The target was the bacterial Thoeris protein ThsB, a TIR-like domain-containing protein: MIIMARRVFFSFHYQRDIWRINQIRNLHEIVGCAAAGFQDASLWEEAKKKGDAEIKKMIDGALERTTVTVVFIGAKTAGRKFINYEIEKSIARGNGLVGIQIHHLKDKDGNTDTPGDTPALLTKHGVPVYRYVDGDKLAARIEEAAKKAGK

The starting design was a 71-residue minibinder: SDEKFEFLTQLIYLIMEAFQNPDMLLNTPEKFEEFIQTSKELVKELSKAKTKEEYEEVIKKLKDYIKENKQ

Predicted structure:
Amino acid sequence: MIIMARRVFFSFHYQRDIWRINQIRNLHEIVGCAAAGFQDASLWEEAKKKGDAEIKKMIDGALERTTVTVVFIGAKTAGRKFINYEIEKSIARGNGLVGIQIHHLKDKDGNTDTPGDTPALLTKHGVPVYRYVDGDKLAARIEEAAKKAGK
Amino acid sequence: SDEKFEFLTQLIYLIMEAFQNPDMLLNTPEKFEEFIQTSKELVKELSKAKTKEEYEEVIKKLKDYIKENKQ
């Protein structure tokens, strides 16, 4: 029997946390798109000129065929507009959700961050939040979220 | 134009998919910064392009870069 890899949407603060996410992304059991954390980045300046509606359309496309959304929580994650949109859209489409704290991971300069607030939409919807430990634990949390969502 | 935006969308999806591909060699700060800078340059190049042939050339450049940087 061929086991299909799980498609997972990563929601995170690009500028602050992308290096932390880069350290995590080597999970063979996760095949997905890290969607629109990239949309907050300055490197997408041309897409940003098109306005919020077009960025949301890109996010919608990246969410297609995903089953679980992982919200990576760093020092500056909570309150960000497109992270809120990604959470709202993930809920609306019935994805499993889980928050994963990453502030203790080092950035590219070797620095950790202070703990950040949990995004209010995760708290409002009873989404569990865990501290990142390792890839096996992350994979287990993703499967828990999928099971709860019937995925 | 709508056509240019479709190619921009395609380019961005390919960049995101490359980032998530574990075979991509992005595990040092230098390789990661190279990937980010290359991506920015290609998005900028697409923005300046005016014909479908030029859009396709940018997409090809990214695909070649990805191929060259896999394990």
């Amino acid at each position: 029997m061929i086991i299909m890899a799980r498609r997972v949407f990563f929601s995170f603060h690009y500028q602050r946390d992308i290096w932390r996410i880069n350290q995590i992304r080597n999970l063979h059991e996760i095949v997905g798109c890290a969607a629109a954390g990239f949309q907050d980045a300055s490197l997408w300046e041309e897409a940003k000129k098109k306005g919020d509606a077009e960025i949301k359309k890109m996010i919608d496309g990246a969410l297609e065929r995903t089953t679980v959304t992982v919200v990576f929580i760093g020092a500056k994650t909570a309150g960000r507009k497109f992270i809120n949109y990604e959470i709202e859209k993930s809920i609306a489409r019935g994805n499993g959700l889980v928050g994963i704290q990453i502030h203790h991971l080092k950035d590219k300069d070797g620095n950790t961050d202070t703990p950040g607030d949990t995004p209010a939409l995760l708290t409002k919807h009873g989404v569990p939040v865990y501290r990142y430990v390792d890839g096996d634990k992350l994979a287990a949390r993703i499967e828990e979220a999928a099971k709860k969502a019937g995925k | 134009s709508d056509e240019k935006f479709e190619f921009l969308t395609q380019l961005i999806y390919l960049i995101m998919e490359a980032f998530q591909n574990p075979d991509m060699l992005l595990n040092t700060p230098e390789k990661f910064e190279e990937f980010i800078q290359t991506s920015k340059e290609l998005v900028k190049e697409l923005s300046k392009a005016k014909t479908k042939e030029e859009y396709e050339e940018v997409i090809k450049k990214l695909k070649d870069y990805i191929k060259e940087n896999k394990q």

The site on the target drew on helices (including Tyr14, Ile18, Trp19, Asn22 and Met58), strands (Arg7, Phe10, Gly32) and loops (Phe12, Arg25, Ala34, Phe38, Trp44). All structures, and every gain, loss or tie described here, were computed rather than measured.

The first mutant, L8S/L26R, changed leucines in the binder's first helix and the following loop. Their partners were unknown, as the starting design could not be placed reliably on the target. Modelled in complex, the mutant seemed a weaker binder. Its placement was also uncertain, so contacts offered no explanation.

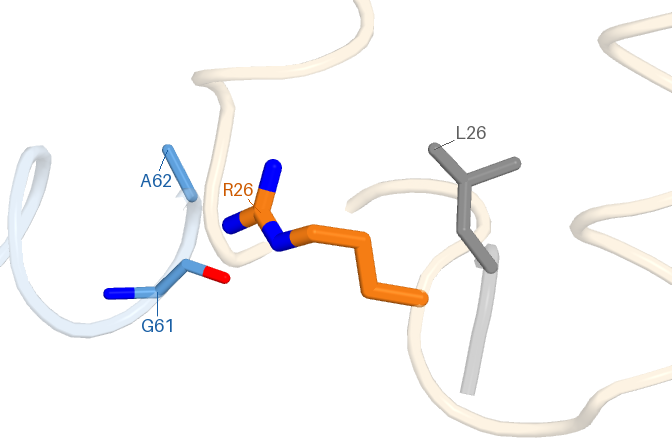
L26R near target Gly61 and Ala62, with the old binder laid onto the new pose, the old side chain gray, the new one orange and target residues blue. Dashes in these pictures mark polar contacts in a single prediction; the description keeps to bonds found in a majority of the models.

Q20F replaced a first-helix glutamine, likewise without known partners. The predicted verdict was strongly favorable, and this became the best design so far. The binder now had a defined position, with Phe20 against target Phe10, Phe12, Ile21, Arg25 and Gly32. A nonpolar ring probably anchored it in this largely hydrophobic patch better than an amide could.

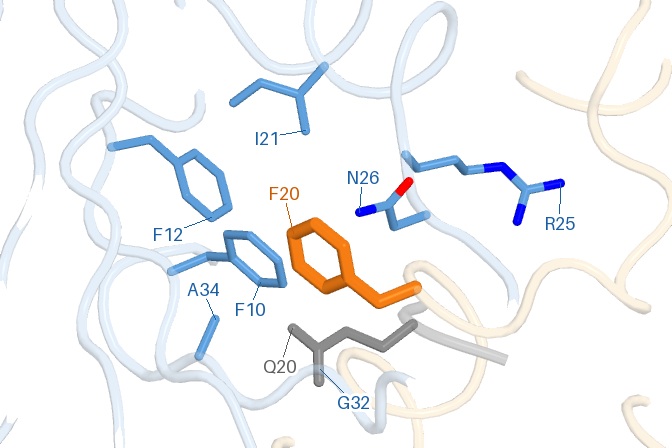
Q20F with target Phe10, Phe12, Ile21, Arg25 and Gly32.

F5V shortened a first-helix residue lying against target Lys50, Glu54 and Met58. It was predicted to bind more loosely than the best design so far. Valine only grazed Glu54, apparently lacking the reach, and binder Tyr13 stopped resting on target Met58.

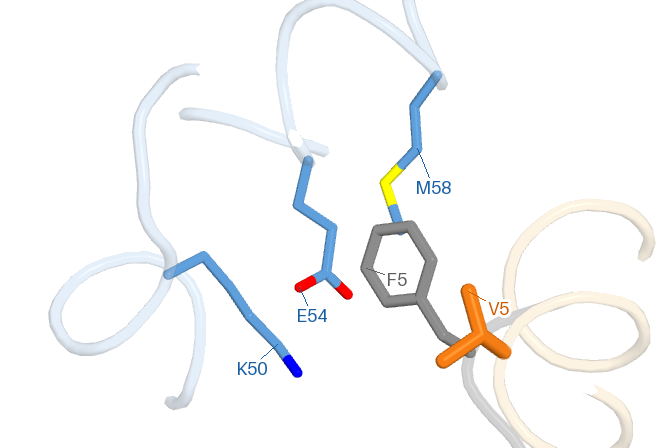
F5V with target Lys50, Glu54 and Met58.

F19Y added a hydroxyl to a first-helix ring touching target Ile18, Ile21, Asn22 and Arg25. With it, the modelled hold loosened. Tyrosine kept those contacts and added hydrogen bonds to the backbone of Ile18 and Asn22, which perhaps did not repay the cost of stripping water from the hydroxyl.

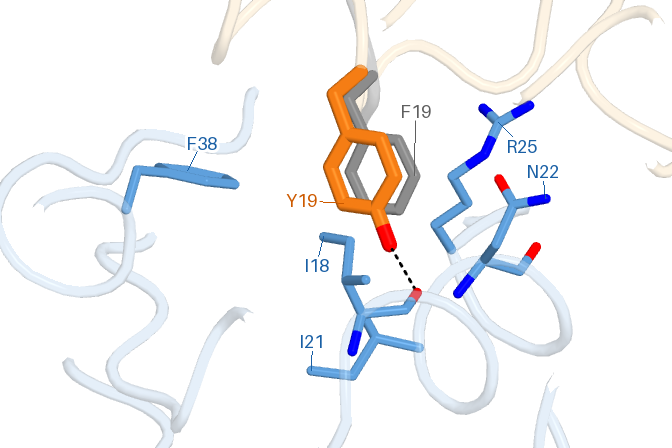
F19Y with target Ile18, Ile21, Asn22 and Arg25.

F20Y made the same change to the ring beside target Phe10 and Phe12. The predicted interaction was greatly weakened. Tyrosine left target Phe12, Ile21 and Arg25 for Cys33 and Ala34, and binder Glu17 lost its salt bridge to target Arg7. The patch seemed unable to accommodate a hydroxyl without disturbing the helix.

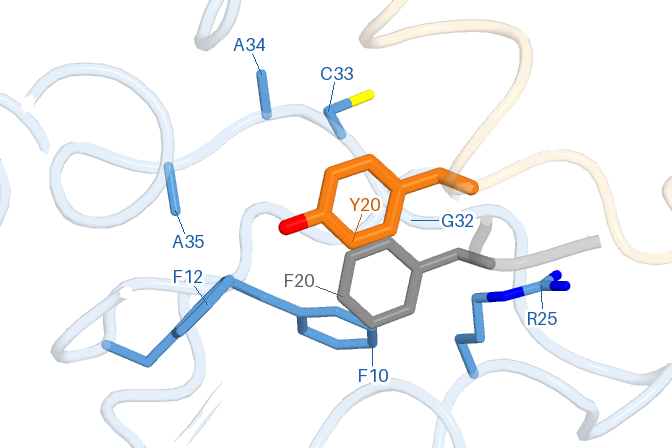
F20Y with target Phe10, Phe12, Arg25, Cys33 and Ala34.

Y13E/E17R altered that salt-bridging glutamate along with binder Tyr13, which lay over target Met58, Gly61 and Ala62 and hydrogen-bonded to their stretch of backbone. Computed binding went down sharply. Glu13 found no lasting partner, and Arg17 put a positive charge beside target Arg7. Lost packing and repulsion could both have contributed.

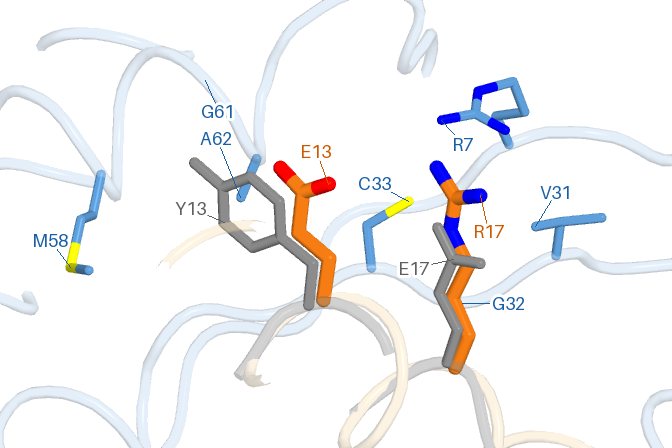
Y13E/E17R with target Arg7, Met58, Gly61 and Ala62.

M24Y changed a binder loop residue whose only contact was a hydrogen bond from its backbone to target Arg25. The modelled mutant seemed a weaker binder. The bond survived, leaving the loss unexplained.

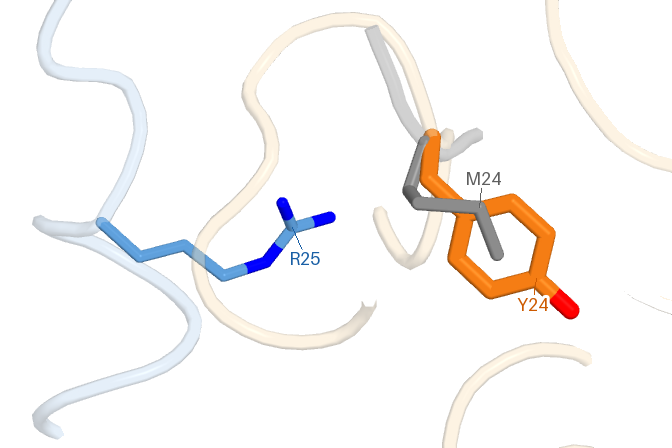
M24Y with target Arg25.

T9D/F32I changed one residue in each of the binder's first two helices: Thr9 touched target Met58, and Phe32 lay against target Ile18, Trp19 and Asn22. The predicted verdict was strongly unfavorable. The complex was no longer well defined, and either the added charge or the missing ring might have been responsible.

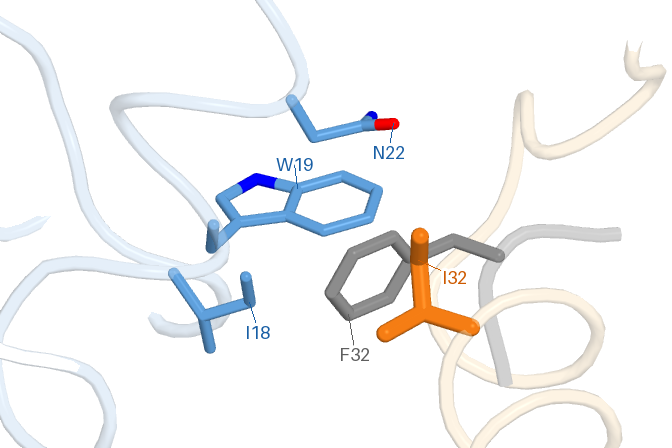
F32I with target Ile18, Trp19 and Asn22.

F20Y/L26F revisited the ring beside target Phe10 and also enlarged a loop leucine that leaned on target Arg25 and bonded through its backbone to target Asn22. It was predicted to bind far more loosely than the best design so far. No reliable placement emerged. F20Y had been damaging alone, so little could be inferred about L26F.

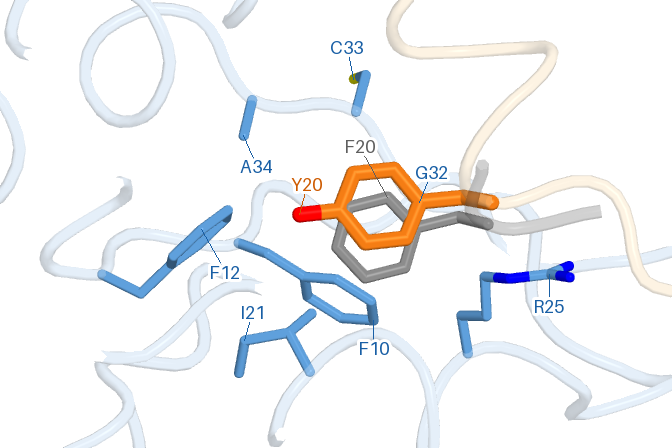
F20Y with target Phe10, Phe12, Ile21 and Arg25.

Y13F/N21S removed the hydroxyl that bonded to the backbone of target Met58 and Ala62, and shortened a loop residue whose backbone met target Arg25. The modelled hold stayed about the same, and the mutations were not kept. Phe13 still covered target Gly61 and Ala62, and Ser21 preserved the backbone bond, suggesting that the hydroxyl was dispensable.

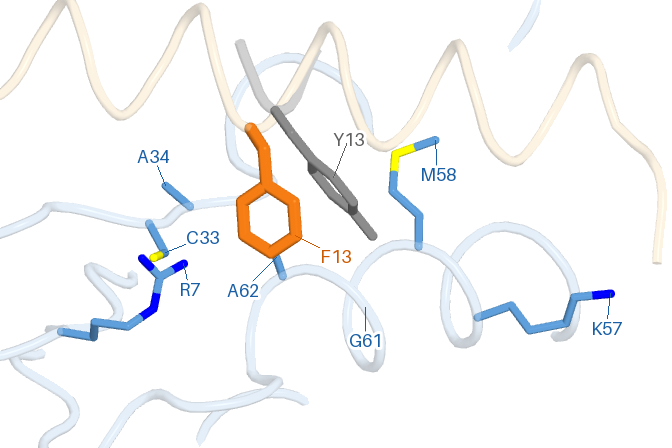
Y13F with target Met58, Gly61 and Ala62.

K4P/L8P put prolines into the first helix, where Lys4 had no persistent partner and Leu8 touched target Glu46. The predicted interaction was greatly weakened. Neither proline engaged the target, and since proline lacks a backbone amide hydrogen, they probably destabilized the helix.

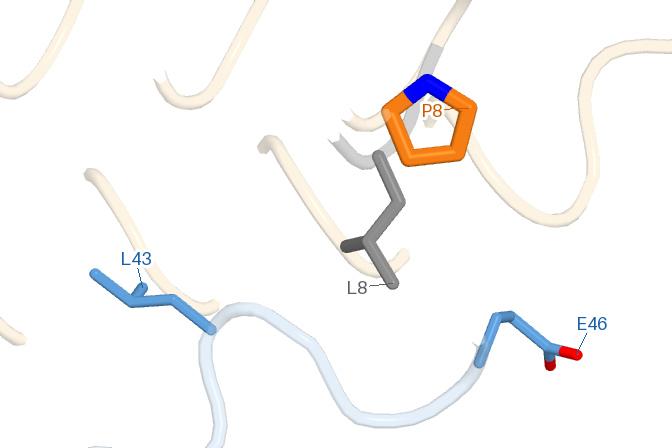
L8P with target Leu43 and Glu46.

Y13K/F19H replaced the rings lying on target Ala62 and Ile21, respectively. Computed binding fell steeply. Lys13 sat near the like charge of target Arg7, while His19 kept side-chain contact only with target Ile18. Both positions had probably become too polar.

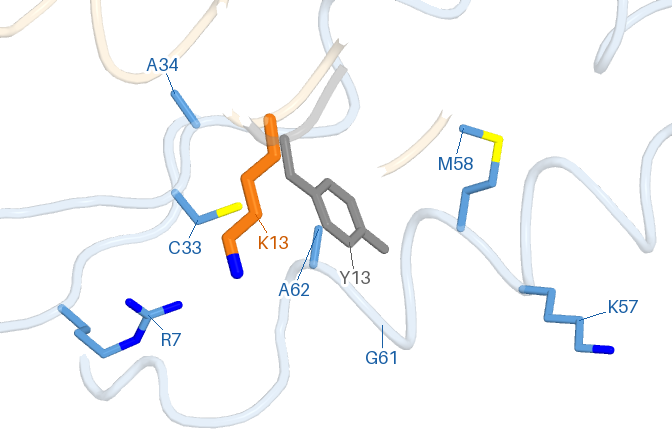
Y13K with target Arg7, Met58, Gly61 and Ala62.

Y13L exchanged the ring over target Met58, Gly61 and Ala62 for an aliphatic side chain. The modelled mutant seemed no different as a binder and was not kept. Leucine touched only Ala62, so modest nonpolar cover apparently sufficed here.

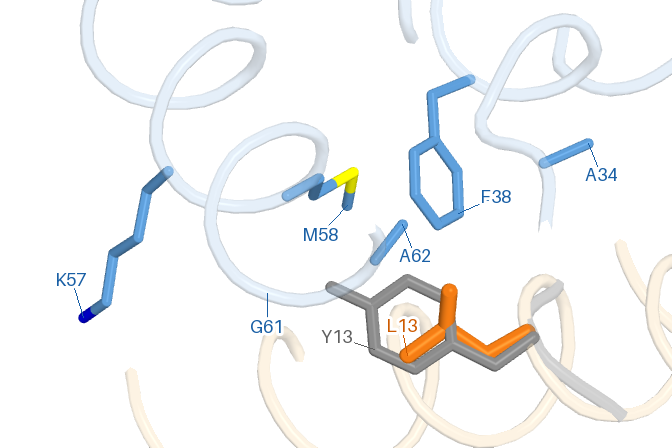
Y13L with target Met58, Gly61 and Ala62.

P29V changed a second-helix proline resting on target Trp19. The predicted verdict was unfavorable. Valine kept that contact and reached target Lys108, but binder Met16 and Phe20 lost target Ala34 and Gly32, respectively. Proline's rigidity may have helped seat the binder.

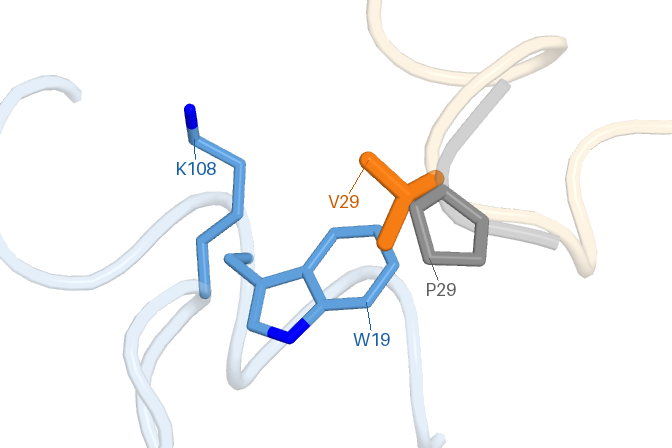
P29V with target Trp19 and Lys108.

F32D/E33A removed the second-helix ring against target Ile18, Trp19 and Asn22, together with a salt bridge to target Lys108. It was predicted to bind far more loosely than the best design so far. As in the earlier mutant lacking Phe32, the placement became uncertain, which pointed to the ring without isolating it.

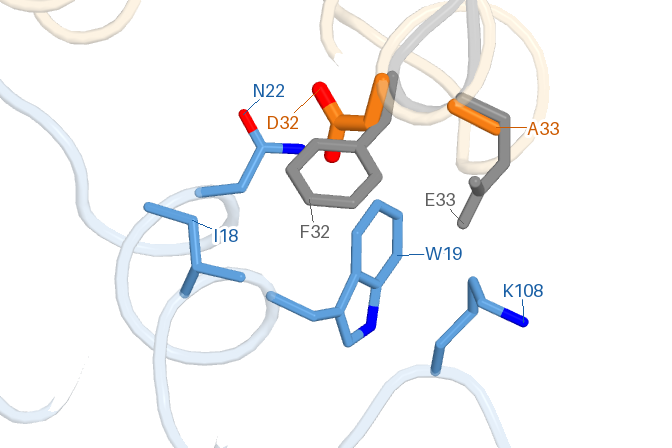
F32D/E33A, laid onto the earlier design's pose, with target Ile18, Trp19, Asn22 and Lys108.

M16W/V43I enlarged first-helix Met16, which touched target Ala34 and Phe38, and second-helix Val43, which touched target Leu43. The modelled hold tightened, and both mutations were carried into the best design so far. Trp16 spread across target Phe12, Tyr14, Ile18, Ala34, Ala36 and Trp44 and hydrogen-bonded to the Ala36 backbone, while Ile43 met target Trp44. Fuller packing was the likely reason, though neither mutation was tested alone.

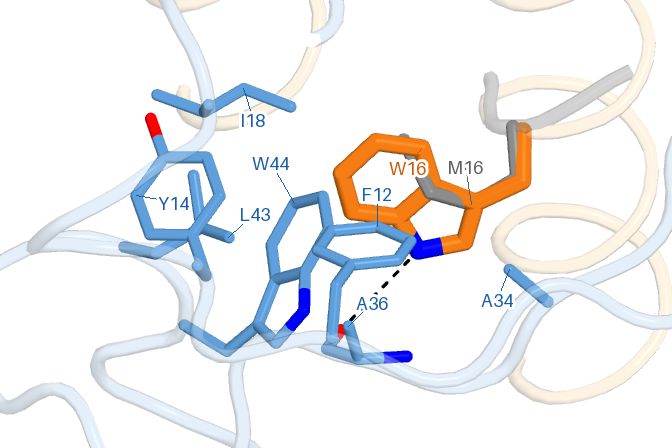
M16W with target Phe12, Tyr14, Ile18, Ala34, Ala36 and Trp44.

I12L/Y13F reshaped the first-helix residue against target Phe38 and Met58 and again removed the hydroxyl near target Ala62. The predicted interaction was strengthened, and the pair joined the best design so far. Leu12 kept the same partners, and Phe13 covered target Gly61 and Ala62. Binder Leu8 gained target Phe38 and Trp44, and binder Ile43 also reached Phe38, although some other contacts lapsed. The helices may have settled better, but the credit could not be divided.

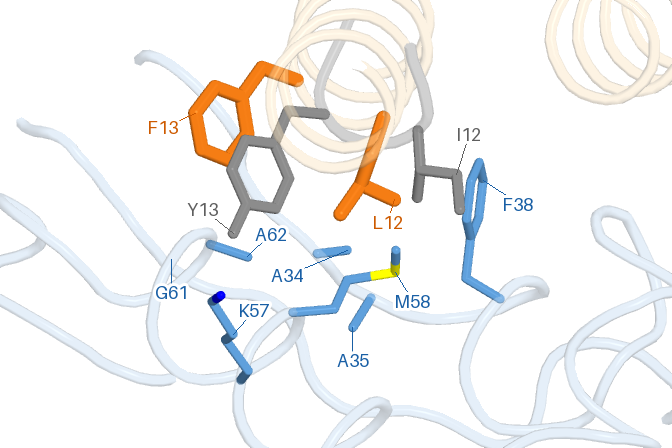
I12L/Y13F with target Phe38, Met58, Gly61 and Ala62.

L12K/F32L put a charge on the residue against target Phe38 and Met58 and shrank the ring against target Ile18, Trp19 and Asn22. Computed binding dropped sharply. Lys12 traded Phe38 for target Trp44, binder Leu8 lost both, and Leu32 no longer reached Ile18. Charge in a greasy patch and reduced bulk were both plausible causes.

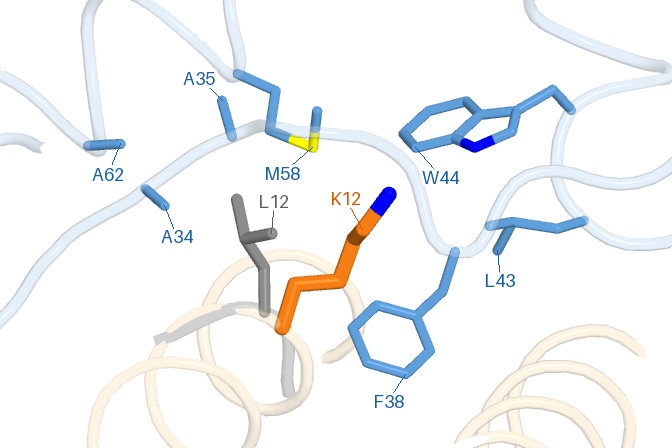
L12K with target Phe38, Trp44 and Met58.

W16F shrank the side chain spanning target Phe12, Tyr14, Ile18, Ala34 and Ala36. The modelled mutant seemed a much weaker binder. Phenylalanine lost Phe12, Ile18 and the hydrogen bond to Ala36, suggesting that both the indole's breadth and its NH mattered.

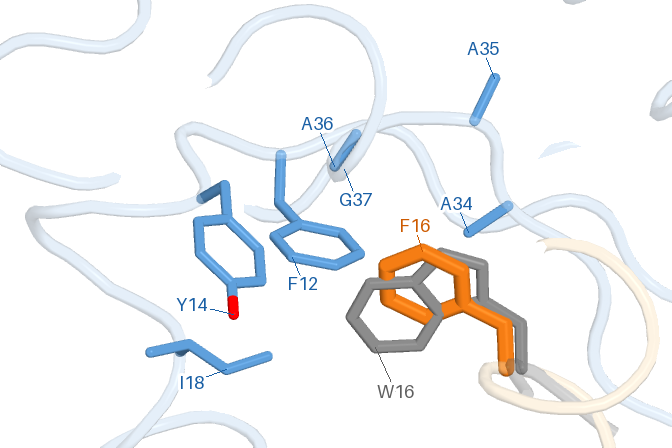
W16F with target Phe12, Tyr14, Ile18, Ala34 and Ala36.

The best design overall carried I12L/Y13F/M16W/Q20F/V43I, had a confidently modelled interface and was predicted to bind far better than the start: SDEKFEFLTQLLFLIWEAFFNPDMLLNTPEKFEEFIQTSKELIKELSKAKTKEEYEEVIKKLKDYIKENKQ

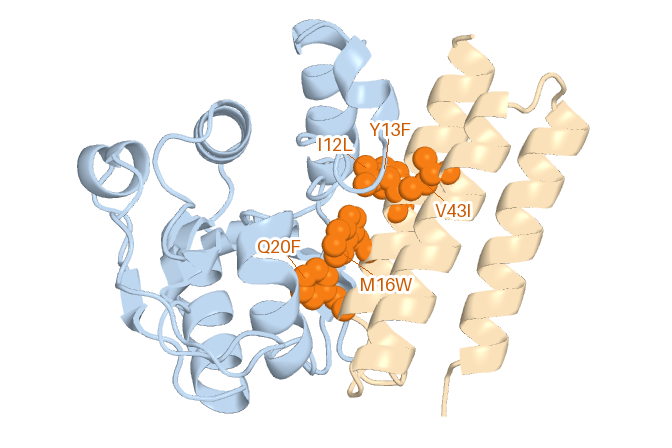
The final complex, with the target pale blue, the binder pale orange and side chains that differ from the start as orange spheres.

The predictions favored a broad nonpolar face on the binder's first helix. Its clearest preferences were Phe20, against target Phe10 and Phe12, and Trp16, reaching from target Phe12 to the Ala36 backbone. Binder Phe5 and Phe19 did better than their replacements. The best design also used Leu8, Leu12 and Ile43 around target Phe38, and Glu17 opposite target Arg7, while position 13 tolerated tyrosine, phenylalanine or leucine. On the second helix, the models favored keeping Pro29 and, less certainly, Phe32 against target Trp19.

They disfavored hydroxyls on binder rings 19 and 20, a smaller ring at 16 and tyrosine at 24. Judging from paired mutations, they also disfavored charges at 9, 12, 13 or 32, positive charge near target Arg7, and prolines in the first helix.